# Side-chain edits in a minibinder against a HicA family toxin

A surface that mixes opposite charges with hydrophobic side chains poses a double problem: a binder must cover the nonpolar groups while offering nearby charges a partner or access to water. Such a site was examined on a type II toxin-antitoxin system HicA family toxin from Anaerolineae, using an 88-residue helical minibinder. All structures and binding outcomes came from computation, and none was measured.

Target sequence: MQRVKPRALVRALEKAGFVQQAQRGSHLRLWREADHCLVIVPLHQGRDIPTGTLRSILRDAHISPDEFAALLQK

Starting binder: SEERRFEAFLRFVFREARRRIKSPADFDRMSQEIFYRYVERMSIERLRQLKRFVEFYEENLAEPGEEGVVEKFLALTEIILERREREQ

Predicted structure:
Amino acid sequence: MQRVKPRALVRALEKAGFVQQAQRGSHLRLWREADHCLVIVPLHQGRDIPTGTLRSILRDAHISPDEFAALLQK
Amino acid sequence: SEERRFEAFLRFVFREARRRIKSPADFDRMSQEIFYRYVERMSIERLRQLKRFVEFYEENLAEPGEEGVVEKFLALTEIILERREREQ
């Protein structure tokens, strides 16, 4: 899986219907009302999202690798 | 006690999630779905009590492997509670 910065992941999640919620420490909460789905994105400045964390977030959000690649494109 | 009831509730959620999933990778998502279904119907006062208990659980009782899902439980509880408080 490709290296992904936190801001790019958040943008992709927003395109998938997630809305940013409160942040707790370095963890940003995102919520999708349509299916009541919560994901939490670690926001460590200058660092890529750990690959395992990214895979887990996308799985929880029902986003396939192909869908994620498309969401990243624009 | 209320604490024992909330602990039993969280343990129930985990047990149900384990029973329903086909892969360990789905545990957090299934746990969230089950948790949300019960919690969305709770009163504001019950939600405040649950929030305090989940905070306590996160700090004192959470077992290895539960940290991520417990963080999500706290976040869900807070989102629902904030929505309810705005609607008062």
């Amino acid at each position: 899986m490709q290296r992904v910065k936190p801001r790019a992941l958040v943008r992709a999640l927003e395109k998938a219907g997630f809305v940013q919620q409160a942040q707790r420490g370095s963890h940003l909460r995102l919520w999708r009302e349509a299916d009541h789905c919560l994901v939490i994105v670690p926001l460590h400045q200058g660092r890529d999202i750990p690959t395992g964390t990214l895979r887990s977030i996308l799985r929880d959000a029902h986003i396939s690798p192909d869908e994620f690649a498309a969401l990243l494109q624009k | 006690s209320e604490e024992r009831r909330f602990e039993a509730f969280l343990r129930f959620v985990f047990r149900e999630a384990r029973r329903r999933i086909k892969s360990p990778a789905d545990f957090d998502r299934m746990s969230q779905e089950i948790f949300y279904r019960y919690v969305e119907r709770m009163s504001i006062e019950r939600l405040r009590q649950l929030k305090r208990f989940v905070e306590f659980y996160e700090e004192n009782l959470a077992e290895p492997g539960e940290e991520g899902v417990v963080e999500k439980f706290l976040a869900l509880t807070e989102i629902i509670l904030e929505r309810r408080e705005r609607e008062q």

On the target, W31, L38 and I40 offered hydrophobic strand surface, amid basic R24, R29 and R59 and acidic E33, D35 and D60. The binder approached mainly through helices 2 and 4. Both chains had an R29, distinguished below by chain. Each variant was built from and compared with the current lead, initially the starting binder.

## Variant 1: Y36F, E71Q, A75G, I79L

Binder Y36 lay against target W31 and H36, and E71 hydrogen-bonded to target H27. Binder A75 contacted target R29 and L38, and I79 contacted target Q21 and W31. The predicted effect was strongly negative. F36 and L79 preserved their packing, but Q71 lost H27, G75 made little contact, and binder E58 lost its salt bridge to target R24. The missing polar contacts may have mattered most.

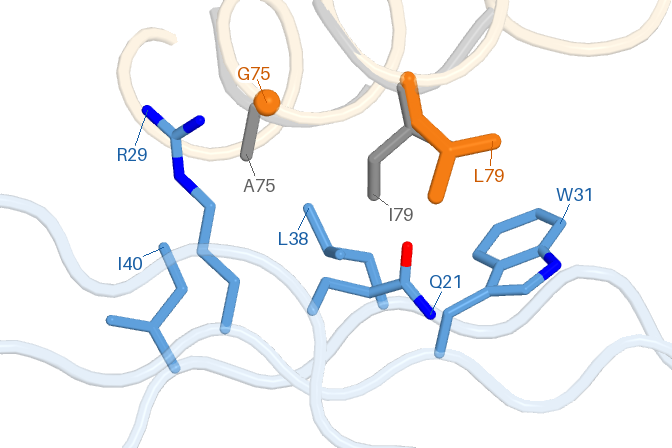
I79L and A75G near target Q21, R29, W31 and L38, with old side chains gray, new ones orange and target residues blue. These views use one predicted model apiece and draw its polar contacts as dashes; the text counts only contacts that most of the models share.

## Variant 2: A25S, R29Y, E58N, K72L

Binder A25 touched target R59, while binder R29 hydrogen-bonded to that residue's backbone and to target H62. Binder E58 and K72 formed salt bridges with target R24 and D60, respectively. This variant was far inferior by the score, and no reliable binding mode emerged. Removing three charged partners together plausibly left too little to orient the helices.

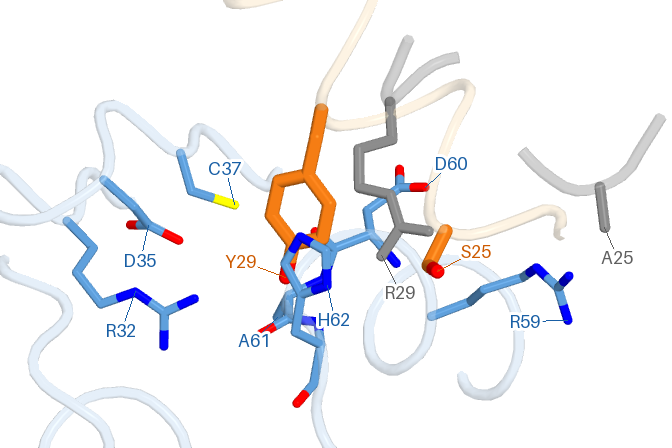
R29Y and A25S, laid onto the earlier design's pose, near target R59, D60 and H62.

## Variant 3: A25L, D26H, R29E, Y36N

Binder A25, D26 and R29 all met target R59, D26 through a salt bridge, and Y36 covered target W31 and H36. The combination was predicted to be severely damaging. H26 found no lasting partner, L25 and E29 only grazed R59, and N36 left W31. Helix 2 had probably lost both charge complementarity and aromatic packing.

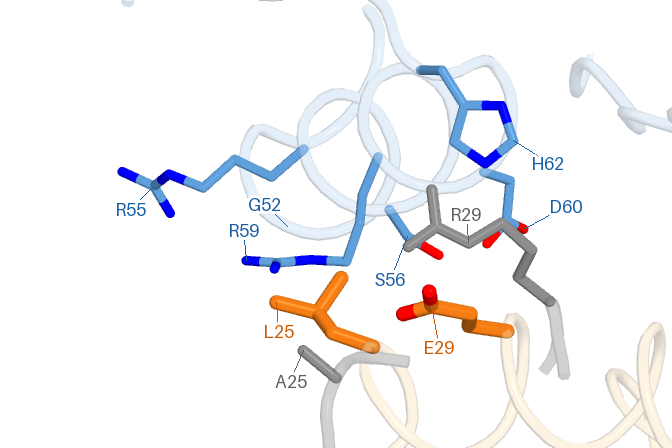
R29E and A25L near target R59, D60 and H62.

## Variant 4: A25L, E58D, E71P, A75S

Binder A25 rested on target R59, E58 paired with target R24, E71 bonded to target H27, and A75 contacted target R29 and L38. The predicted effect was sharply negative, leaving the binder's placement uncertain. Proline lacks a backbone NH and may have distorted helix 4, while the shorter aspartate may have fallen short of R24.

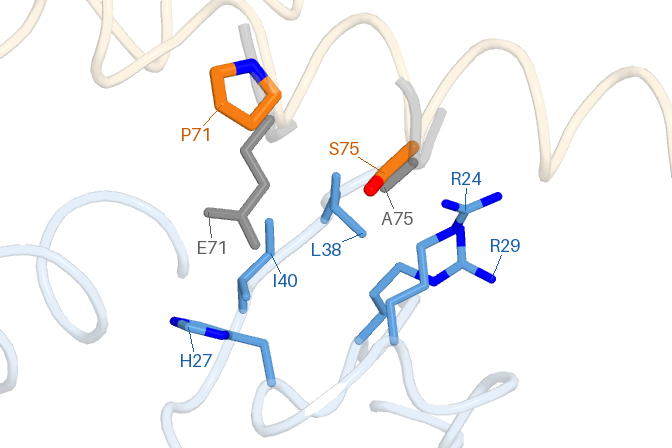
A75S and E71P near target H27, R29, L38 and I40.

## Variant 5: A25G, D28G, R83K, R84K

Binder A25 touched target R59, and D28 sat close to the like-charged target D60. In helix 4, R83 paired with target E33, whereas R84 had no regular partner. The variant was superior by the score and became the current lead, carrying all four edits forward.

Both glycines made only faint contact, K83 retained the salt bridge, and K84 remained unengaged. Binder Q32 now packed against target L38, although binder R29 lost its bond to the target R59 backbone and K72 left target I40. Relief of repulsion with D60 was a plausible benefit, but D28G was never tested alone.

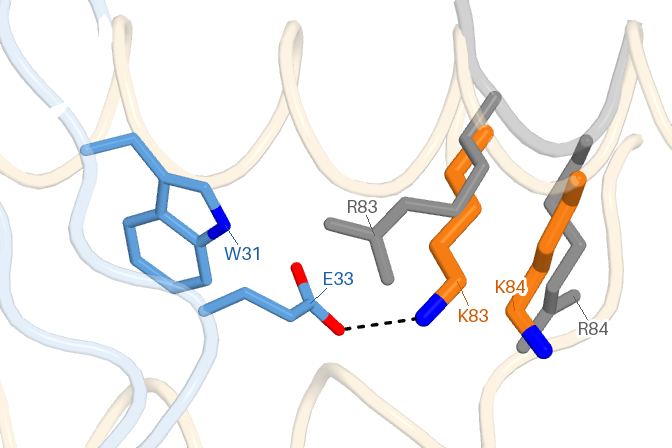
R83K and R84K near target W31 and E33.

## Variant 6: R29A, L74I, E78Q, K83E

Binder R29 lay against target D60 and H62, and L74 skimmed target R24 and R29. Binder E78 and K83 formed salt bridges with target R29 and E33, respectively. The edits were predicted to be highly damaging. A29 kept only D60, I74 stayed marginal, Q78 disengaged, and E83 faced E33 with the same charge. Losing both ion pairs and adding repulsion likely contributed.

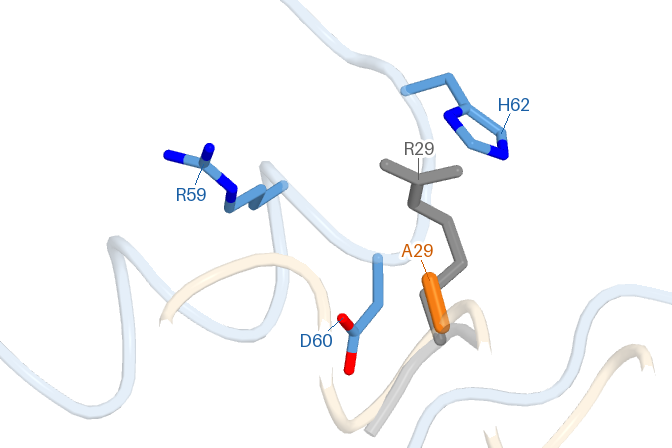
R29A near target R59, D60 and H62.

## Variant 7: G25H, D26N, Y36E, E78Q

In the current lead, binder G25 and D26 only brushed target R59. Binder Y36 packed against target W31 and H36 and hydrogen-bonded to the latter, while E78 paired with target R29. By the score, the variant was much inferior. H25 and N26 added no contact, E36 and Q78 scarcely reached their partners, and binder Q32 lost a bond to the target L38 backbone. A carboxylate was presumably a poor cover for tryptophan.

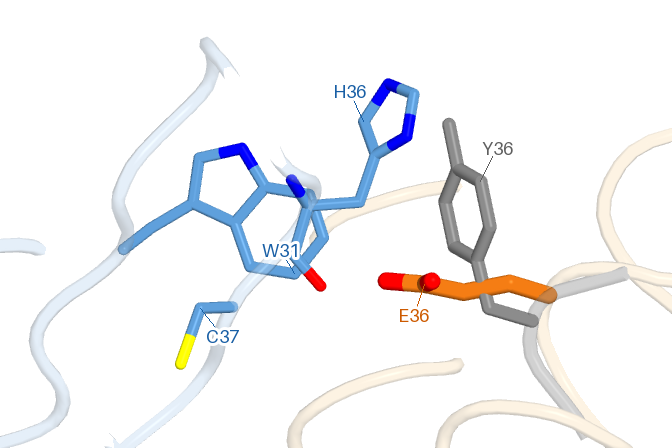
Y36E near target W31, H36 and C37.

## Variant 8: R52E, A62L, K72T, A75G

Binder R52 in helix 3 and A62 in a loop had no persistent target contacts. Binder K72 met target L38 and paired with target D60, while A75 contacted target R29 and L38. The set was predicted to be advantageous, and all four edits passed into the new current lead.

E52 and L62 remained out of contact, T72 packed against target I40, and G75 barely reached its neighbours. The backbone of binder R29 gained a hydrogen bond to target D60. Smaller side chains may have let the helices settle differently, although the contacts did not clearly explain a gain that came despite a lost salt bridge. A75G had also appeared in variant 1, so it did not guarantee improvement.

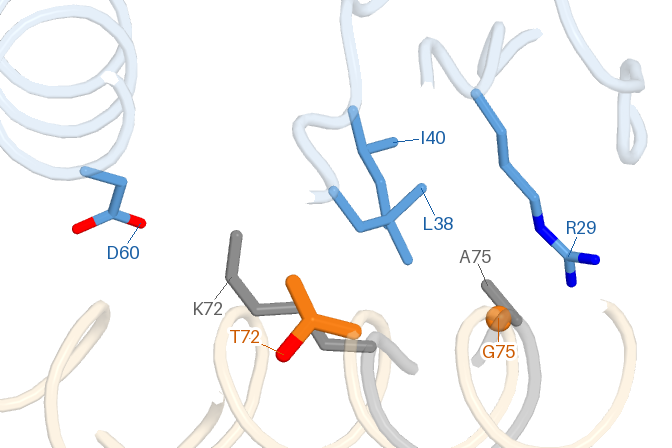
K72T and A75G near target R29, L38, I40 and D60.

## Variant 9: R29Y, Y36W, L74A, E82I

Binder R29, though near the like-charged target R32, now paired with target D35, bonded to the D35 and D60 backbones, and packed against C37. Binder Y36 engaged target W31 and H36, while L74 grazed target R24 and R29, and E82 grazed target Q21. The predicted effect was negative, though milder than the earlier losses.

W36 preserved both packing and hydrogen bonding, and A74 and I82 stayed peripheral. Y29 contacted target D60 and H62 but not D35, a likely cost. Binder E78 replaced E58 as the partner of target R24, perhaps softening the loss.

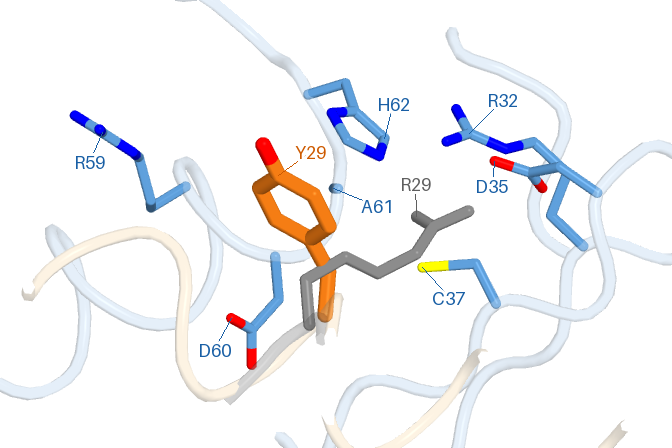
R29Y near target D35, C37, D60 and H62.

## Variant 10: G25D, T72L, G75A, E78W

Binder G25 lightly touched target R59, T72 rested on target I40, G75 skimmed target R29 and L38, and E78 paired with target R29. The variant proved far inferior by the score, with no dependable pose. Added bulk along helix 4, together with removal of an ion pair, may have prevented it from seating.

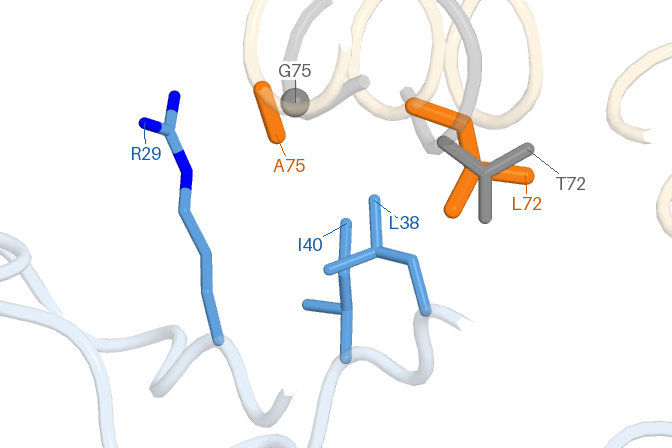
T72L and G75A near target R29, L38 and I40.

## Variant 11: S23K, Q32V, Y36F, L76V

Binder S23, in a loop, hydrogen-bonded to target R59, Q32 to the target L38 backbone, and Y36 to target H36. Binder L76 spanned target W31 and L38. These edits were predicted to be very damaging. K23 and V32 disengaged, F36 packed without a hydrogen bond, and V76 reached only L38. Binder R29 also lost target D35. Hydrophobic contact apparently could not replace the polar network.

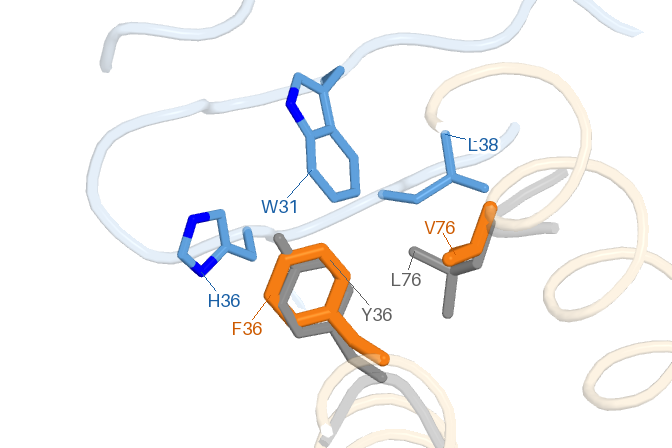
Y36F and L76V near target W31, H36 and L38.

## Variant 12: Y36F, E58M, I79A, E82K

Binder Y36 and I79 both contacted target W31, with Y36 also bonding to target H36. Binder E58 paired with target R24, and E82 brushed target Q21. A large negative effect was predicted, and the complex could not be placed with confidence. Alanine probably covered W31 poorly, while phenylalanine and methionine lacked the original polar groups.

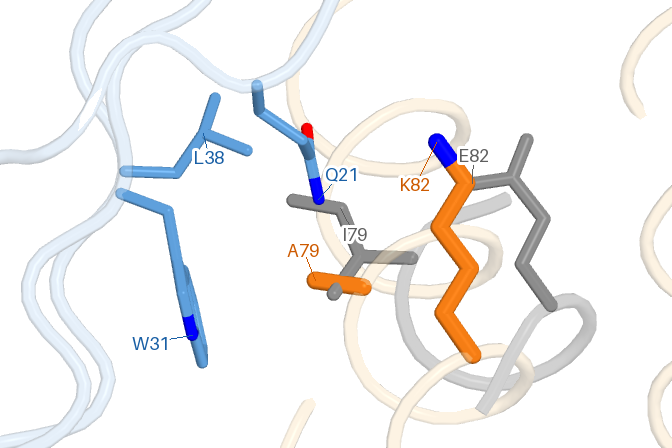
I79A and E82K near target Q21, W31 and L38.

## Variant 13: G25Q, E71R, L76I, E78L

Binder G25 grazed target R59, E71 bonded to target H27, L76 contacted target W31 and L38, and E78 paired with target R29. The result was markedly inferior by the score. Q25 gained packing on R59 and L78 on target R24, but R71 lost the H27 bond and I76 lost W31. Binder S23 and E58 also lost their polar contacts. As with valine, a β-branched residue at 76 seemed unable to reach W31.

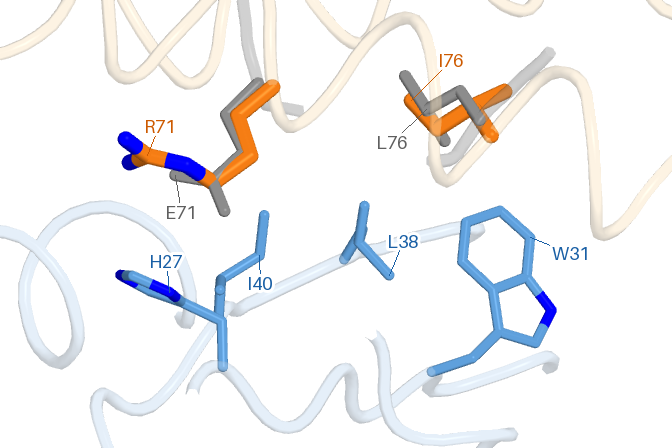
E71R and L76I near target H27, W31, L38 and I40.

## Variant 14: R29L, E71Q, L74T, I79Y

Binder R29 engaged target D35, C37 and D60, and E71 bonded to target H27. Binder L74 skimmed target R24 and R29, while I79 contacted target Q21 and W31. The changes were predicted to be severely damaging and gave no trustworthy pose. Leucine could not reproduce arginine's polar contacts, and tyrosine may have crowded W31.

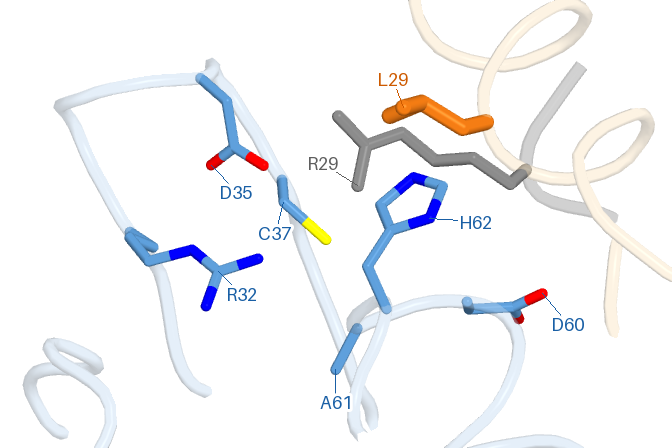
R29L near target D35, C37 and D60.

## Variant 15: G28E, R29I, E78K, K83Q

Binder G28 lay just within reach of target D60, while binder R29, E78 and K83 paired with target D35, R29 and E33, respectively. The predicted effect was heavily negative, and the binding mode was unresolved. Besides removing those ion pairs, the edits would probably have placed an acid beside D60 and a base beside target R29.

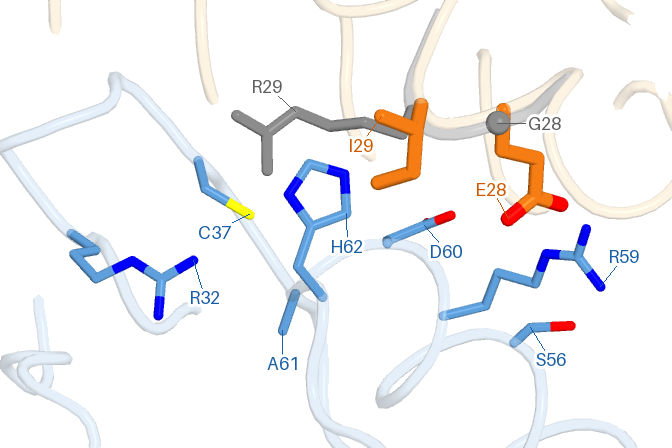
R29I and G28E, laid onto the earlier design's pose, near target R59, D60 and H62.

## Variant 16: D26R, R29H, E58M, G75E

Binder D26, R29 and E58 formed salt bridges with target R59, D35 and R24, respectively, and G75 skimmed target R29 and L38. This variant was greatly inferior by the score and lacked a credible pose. Possible causes included repulsion between binder R26 and target R59, histidine's short reach, and a charge forced against L38.

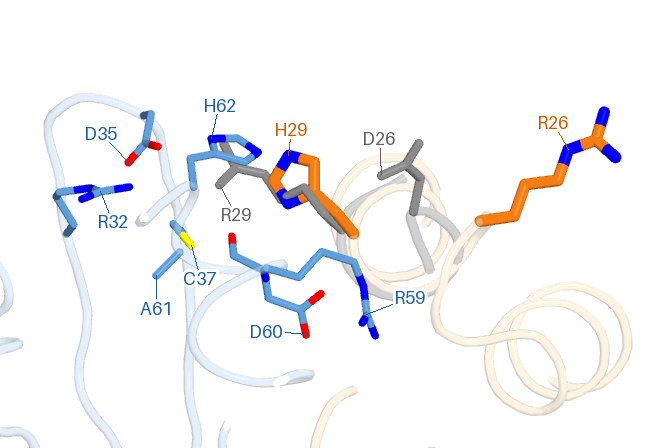
R29H and D26R near target D35, R59 and D60.

## Variant 17: G25V, R29K, E58K, L74W

Binder G25 brushed target R59, binder R29 engaged target D35 and D60, E58 paired with target R24, and L74 grazed target R24 and R29. The predicted effect was strongly negative. V25 stayed marginal, K29 contacted target D60 and H62 but missed D35, and K58 disengaged. Target R24 instead met binder W74 and E78, while binder S23 lost target R59. Positive charge alone at 29 seemingly could not replace the guanidinium group, although the reversal at 58 confounded that reading.

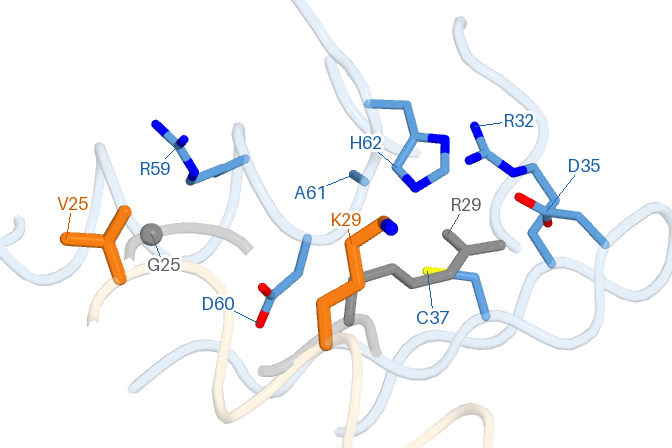
R29K and G25V near target D35, R59, D60 and H62.

## The final design and the target's preferences

The best design was variant 8, which combined A25G, D28G, R52E, A62L, K72T, A75G, R83K and R84K. It was superior to the start by the score, and its interface was predicted with confidence.

Final binder: SEERRFEAFLRFVFREARRRIKSPGDFGRMSQEIFYRYVERMSIERLRQLKEFVEFYEENLLEPGEEGVVETFLGLTEIILEKKEREQ

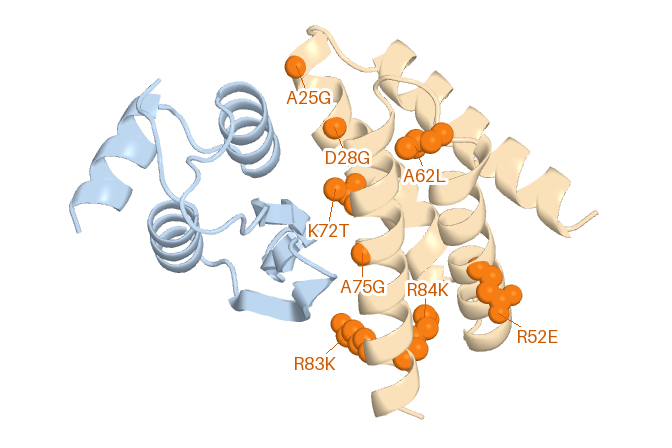
The final complex, with the target pale blue, the binder pale orange and side chains that differ from the start as orange spheres.

Because edits came in groups, preferences at single positions remained inferences. The predictions favored a hydrophobic centre of binder Y36, L76 and I79 around target W31, with L76 also reaching target L38. Position 36 appeared to need an aromatic side chain capable of hydrogen bonding to target H36. Small residues suited binder positions 25, 28 and 75, and threonine at 72 fitted against target I40.

Around that centre, the predictions favored matched charges: binder acids at 26, 58 and 78 for target R59, R24 and R29, arginine at 29 for target D35 and the D60 backbone, and a base at 83 for target E33. Binder S23, Q32 and E71 supplied hydrogen bonds to target R59, the L38 backbone and H27, respectively. The predictions disfavored neutralizing or reversing those charges, placing an acid beside target D60, putting β-branched residues at binder position 76, and trading polar contacts for hydrophobic bulk.